Target, a peptidyl-prolyl cis-trans isomerase from the Patescibacteria group: MPTVTDLQITDEIIGTGAAAVAGDKVTVQYVGSLTDGTVFDASASHSADGFTFNLGKGEVIQGWDQGVAGMKEGGKRRLVIPASLAYGDRAVGNVIPANSTLIFEVELVKVQK

Starting design, a 75-residue minibinder: NAIDELKNLADIMKKYGAGLPLQTAMIKIVDEKLGKKTAKEVKKIINKFFKSKEEKTDETIEKLKNKMISAIKSQ

Predicted complex (target, then binder):
């Protein structure tokens, strides 16, 4: 299989609400998996309200800051994120192995200025 | 060993961001490596950080790390 080297973005649903840009506070629902299908994280396991962060501030991996930018409220994207835009050669405990490509299904629930 | 692993995760957070997989990884270490009372205290510290609306900067991550270590060592 070819190595994933670039962020791959697939819009599954184009949202009808406000567009997310750097500087906005955004709330997402997501499921994150490894390439073998193992789910390593999901917003639902932490809170039903989703996960809120400040877009474009490095509060999340680079692949998220790049991949969530431009989504509209109500939209859903599949992001395939190479390790270079995720956690690189660092393992995240027993949750994410080193040099992992990460696959996210991300739904943009809310955009706040 | 728990302290070293938590320090490593804090370093990852500074470099790559404080996403929820970091919270999950920290909680797993705390549950696996610490006694029940200590784990409960340290998990409160972790959960408060990830619930906070304040910007996650190198400074706030360092404060999180120091609070966790202090709570572990006070046992």
């Amino acid at each position: 299989m070819p190595t994933v080297t670039d962020l791959q973005i697939t819009d599954e649903i184009i949202g009808t609400g406000a567009a997310a840009v750097a500087g906005d506070k955004v709330t997402v629902q997501y499921v994150g998996s490894l390439t073998d299908g193992t789910v390593f994280d999901a917003s639902a396991s932490h809170s039903a309200d989703g996960f809120t962060f400040n877009l474009g501030k490095g509060e999340v991996i680079q692949g998220w800051d790049q991949g969530v930018a431009g989504m509209k409220e109500g939209g859903k994207r599949r992001l395939v994120i190479p390790a270079s835009l995720a956690y690189g050669d660092r393992a995240v405990g027993n949750v994410i192995p080193a040099n992992s490509t990460l696959i996210f299904e991300v739904e943009l629930v809310k955009v706040q200025k | 060993n728990a302290i070293d692993e938590l320090k490593n995760l804090a370093d990852i957070m500074k470099k790559y961001g404080a996403g929820l997989p970091l919270q999950t990884a920290m909680i797993k270490i705390v549950d696996e490596k610490l006694g029940k009372k200590t784990a409960k205290e340290v998990k409160k510290i972790i959960n408060k950080f990830f619930k906070s609306k304040e910007e996650k900067t190198d400074e706030t991550i360092e404060k999180l790390k120091n609070k966790m270590i202090s709570a572990i060592k006070s046992q």

The target site combines aromatic residues (Phe40, Phe51, Tyr87), nonpolar loop residues (Val92, Val95) and polar groups (Asp41, His46, Glu59, Arg90). The binder meets it mainly with its first two helices and the loop between them. All structures and binding outcomes here are computed, not measured. Each mutant carries binder mutations and is compared with the parent, the best design so far.

What happens with L9Q in the first helix and A18Y in the following loop?

Prediction: Predicted binding is greatly reduced. Gln9 only grazes target Val92, where leucine packed. Tyr18 keeps the backbone hydrogen bond to target Glu59 and adds contacts with Glu59 and Phe51. Lost packing or added bulk could be responsible.

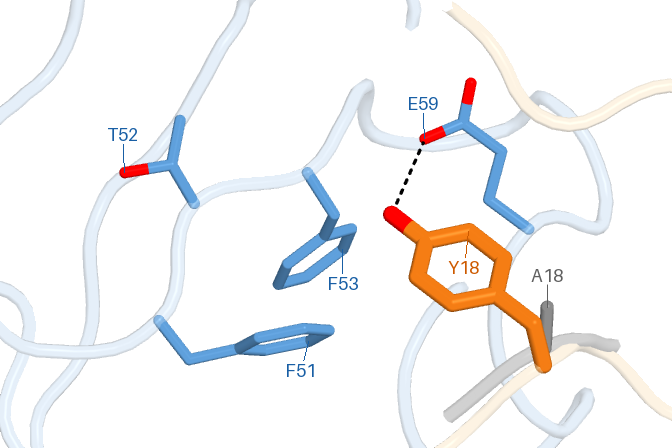
A18Y near target Phe51 and Glu59, with the old side chain gray, the new one orange and target residues blue. Throughout, dashed lines are the polar contacts of just the one model drawn; the description keeps to bonds found in a majority of the models.

How does the loop mutation P21G fare?

Prediction: It is predicted to boost binding and is carried forward. Proline's packing against target Phe40, Asp41 and Ile96 gives way to a backbone hydrogen bond with Asp41, which binder Thr24 now also bonds. Glycine's flexibility or its backbone NH, which proline lacks, may help in this setting.

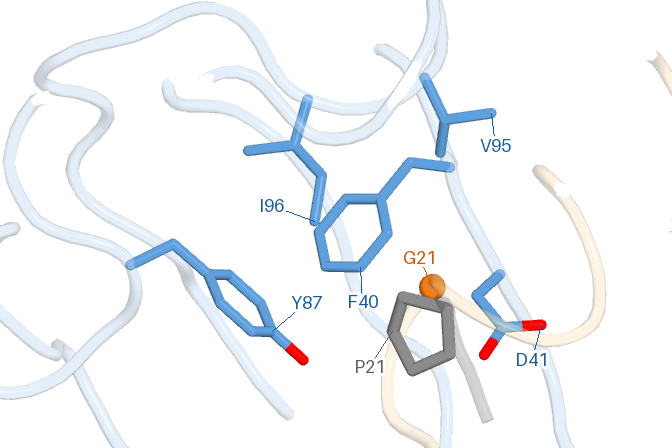
P21G beside target Phe40, Asp41 and Ile96.

What follows from I12T in the first helix plus K53R in a later loop?

Prediction: The mutant underperforms in silico. Thr12 loses target Val92 and hydrogen-bonds to Arg90, while binder Asn8 loses its bond to that arginine. Arg53 bonds to target Gln112 but lies near the like-charged Lys110. Either mutation could carry the cost.

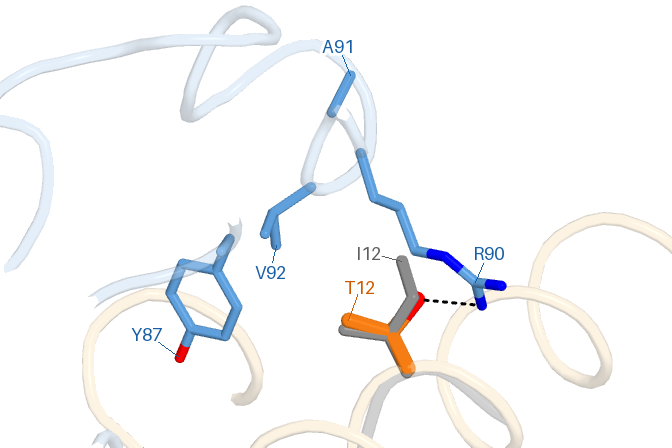
I12T with target Tyr87, Arg90 and Val92.

What does G21E do in the first loop?

Prediction: Predicted binding is essentially unchanged, so glycine stays. Glu21 keeps the backbone bond to target Asp41, adds packing and hydrogen-bonds to Tyr87. Repulsion from Asp41 may offset these gains.

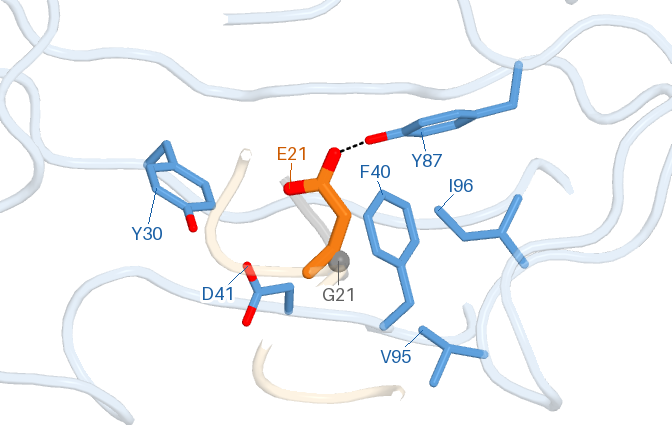
G21E among target Phe40, Asp41 and Tyr87.

Next door, what is the effect of L20G?

Prediction: The modelled interface improves, making this the parent. Leucine lay against target Tyr30, Val60, Ile61, Trp64 and Phe104; glycine retains only the backbone bond to Tyr87. Binder Thr24 and Lys56 gain packing against target Asp41 and Phe51, respectively. Shedding hydrophobic contacts is usually costly, but a smaller residue may let the binder settle better.

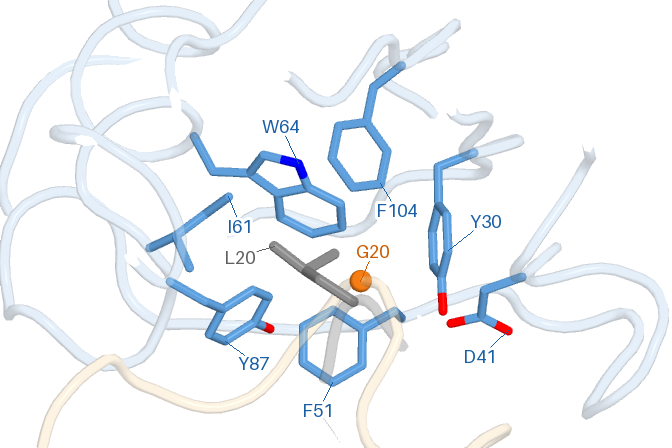
L20G facing target Tyr30, Ile61, Trp64 and Phe104.

How does K51Y in the third helix compare?

Prediction: It is predicted to diminish binding sharply. The binder's lysine formed a salt bridge with target Asp49, whereas tyrosine rests against His46 and Ser47. That packing apparently cannot replace the charge pair.

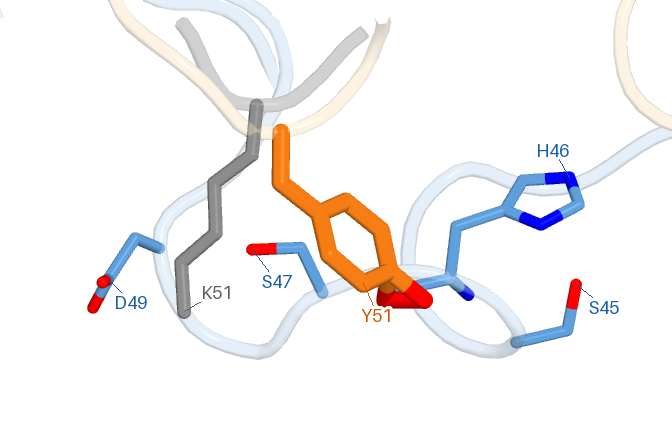
K51Y near target His46, Ser47 and Asp49.

What if I12D is combined with the loop mutation S52L?

Prediction: The modelled interface deteriorates markedly. Asp12 forms a salt bridge with target Arg90 but abandons Tyr87 and Val92, suggesting that charge suits this patch poorly. Leu52 has no stable partner, where serine brushed target Thr52. The binder also loses its loop bonds to target Tyr87 and its Asp49 salt bridge, and neither mutation can be singled out.

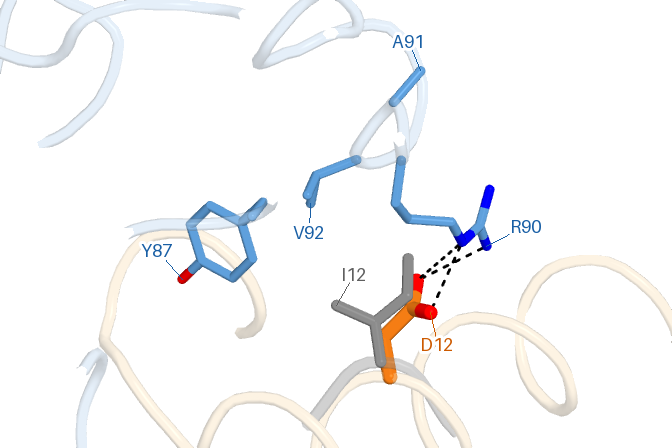
I12D beside target Tyr87, Arg90 and Val92.

What does N8T do in the first helix?

Prediction: The mutant roughly matches the parent in silico and is not kept. Asparagine's hydrogen bond to target Arg90 becomes a glancing contact, so that bond seems dispensable.

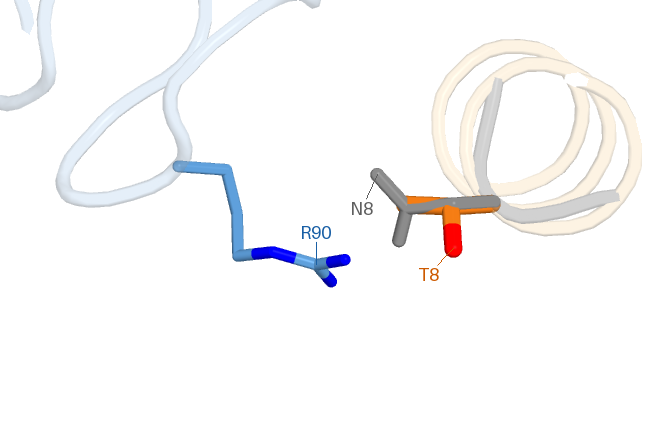
N8T next to target Arg90.

How do N8D and G21P fare together?

Prediction: Predicted binding is about the same, and the parent stays. Asp8 turns the hydrogen bond with target Arg90 into a salt bridge. Pro21 regains its original packing, while backbone bonds to target Asp41 and Tyr87 disappear. The effects may cancel, or proline may matter less beside Gly20.

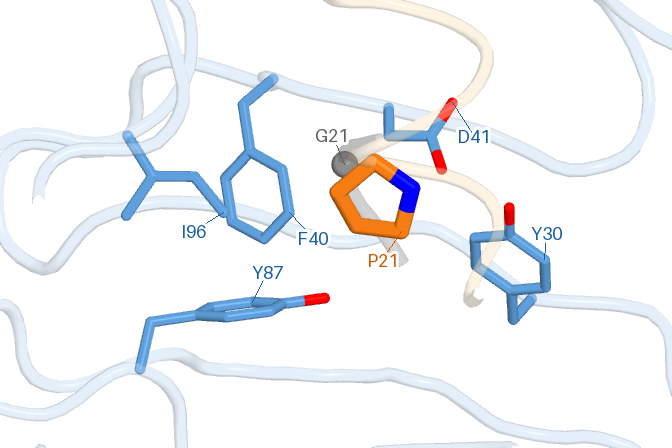
G21P with target Phe40, Asp41 and Ile96.

What comes of L9I with L22V in the second helix?

Prediction: The pair outperforms the parent in silico, and both are carried forward. Ile9 leaves target Val92 and skims Gly93, while Val22 retains leucine's contacts with target Tyr87 and Val92. Binder Gly19 trades its bond to target Tyr87 for backbone bonds with Glu59 and Ile61, and Gly21 loses its bond to target Asp41. The benefit may come from reseating the loop, through either mutation.

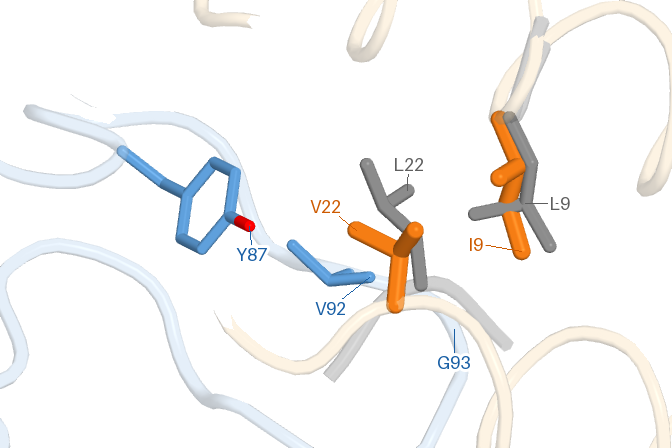
L22V and L9I near target Tyr87, Val92 and Gly93.

What about I12V and A25V, one in each of the first two helices?

Prediction: Predicted binding is reduced. Val12 keeps target Tyr87 but touches Arg90 instead of Val92. Val25 meets target Val92 and Val95 as alanine did. Binder Ile9 gains contact with Val92 as Val22 loses it, so the fit around this target valine may be poorer.

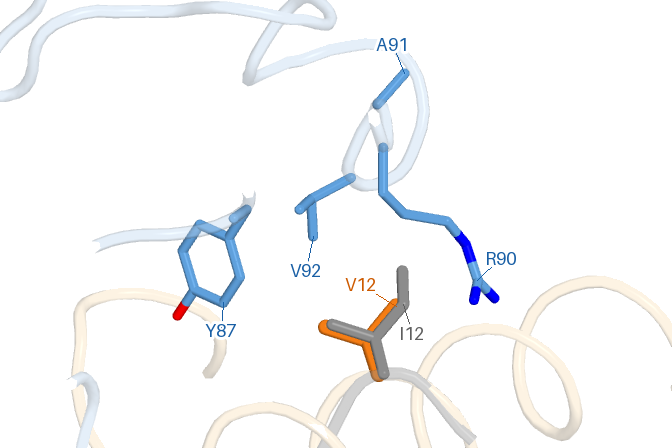
I12V alongside target Tyr87, Arg90 and Val92.

How does Q23V in the second helix affect the interface?

Prediction: The modelled interface deteriorates severely. Valine, like glutamine, lies against target His46, but binder Gly19, Val22 and Lys51 lose their respective contacts with target Glu59, Val92 and Asp49. Despite new contacts elsewhere, a side chain branched near the backbone may shift the helix unfavorably.

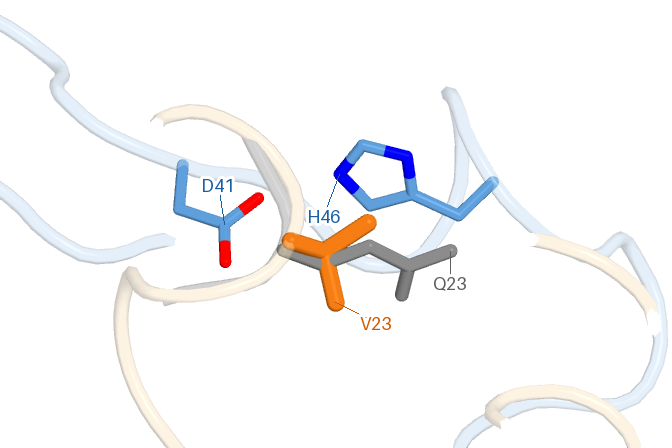
Q23V beside target Asp41 and His46.

And Q23N at the same position?

Prediction: It is predicted to diminish binding. Asn23 adds a hydrogen bond to target His46, yet the Asp49 salt bridge and binder Val22's contact with target Val92 vanish again. Both replacements are shorter than glutamine, suggesting that reach matters.

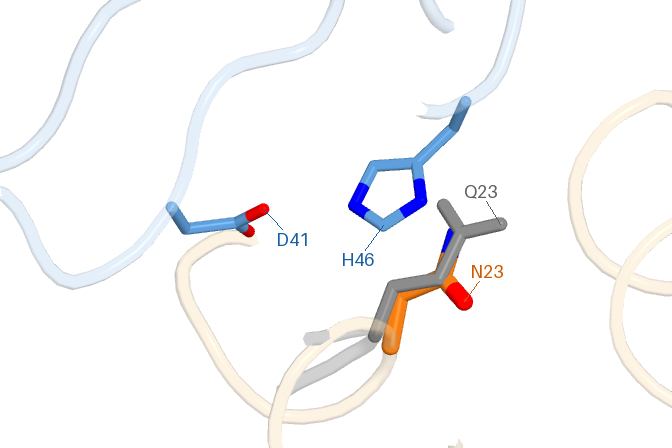
Q23N with target Asp41 and His46.

What results from N8D with K56R in the later loop?

Prediction: Predicted binding is effectively unchanged, and neither is kept. Asp8 forms a salt bridge with target Arg90. Arg56 preserves lysine's packing against target Phe51 and Glu59, adding hydrogen bonds to Thr52 and Glu59 and a salt bridge with the latter. These polar contacts may only repay the cost of displacing water.

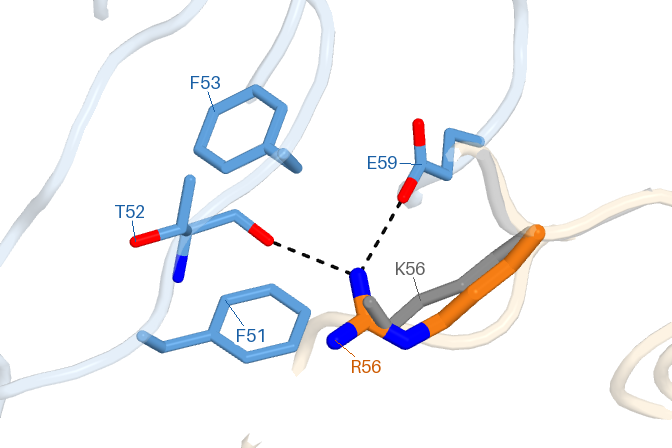
K56R near target Phe51, Thr52 and Glu59.

What does K56R do alone?

Prediction: It ties with the parent in silico, which stays in place. Arginine again adds hydrogen bonds to target Thr52 and Glu59, now without the salt bridge. Either long, positive side chain seems adequate.

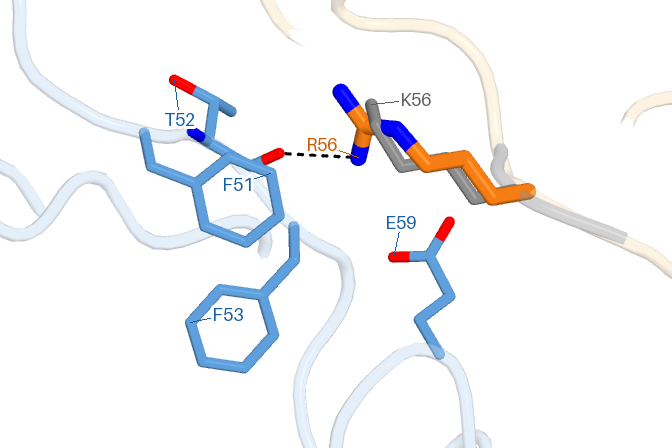
K56R facing target Phe51, Thr52 and Glu59.

How does the combination of I12L and A18I perform?

Prediction: The modelled interface holds about level, and the pair is not adopted. Leu12 keeps target Val92 and exchanges Tyr87 for Arg90. Ile18 adds packing against target Phe51 and a backbone bond to Ile61, while binder Tyr16 and Gly19 lose their backbone pairing with the target. Contacts seem merely redistributed.

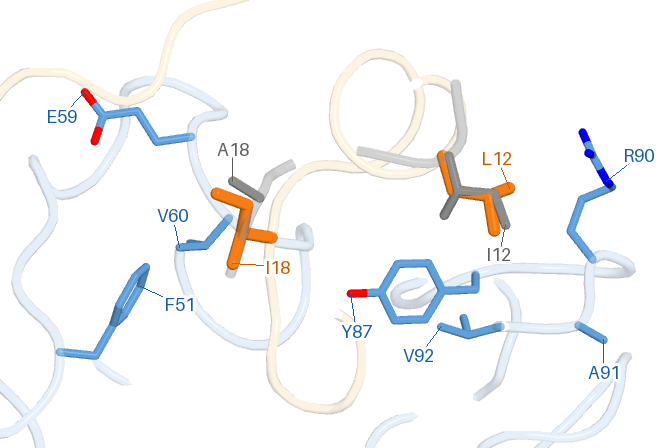
I12L and A18I among target Phe51, Glu59, Arg90 and Val92.

The best design carries L9I, L20G, P21G and L22V, and its predicted binding is greatly improved over the start: NAIDELKNIADIMKKYGAGGGVQTAMIKIVDEKLGKKTAKEVKKIINKFFKSKEEKTDETIEKLKNKMISAIKSQ

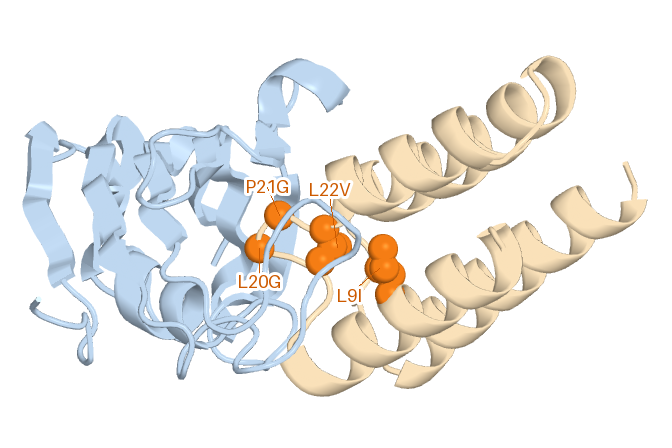
The final complex, with the target pale blue, the binder pale orange and side chains that differ from the start as orange spheres.

For this target, the predictions favor a binder loop with glycines at positions 20 and 21, and backbone bonds from positions 16 to 20 to target Glu59, Ile61 and Tyr87. They favor nonpolar side chains, Ile12 (or perhaps leucine) and Val22, at the target's Tyr87 and Val92 patch. Binder Gln23 belongs against target His46, with Thr24 hydrogen-bonding nearby, and a positive Lys51 opposite target Asp49. Extra polar contacts at binder positions 8 and 56 bring no predicted gain. The changes to avoid are shorter side chains at 23, tyrosine at 51 and, less certainly because they come only in paired mutations, polar residues at 9 or 12, tyrosine at 18 and valine at 12 or 25.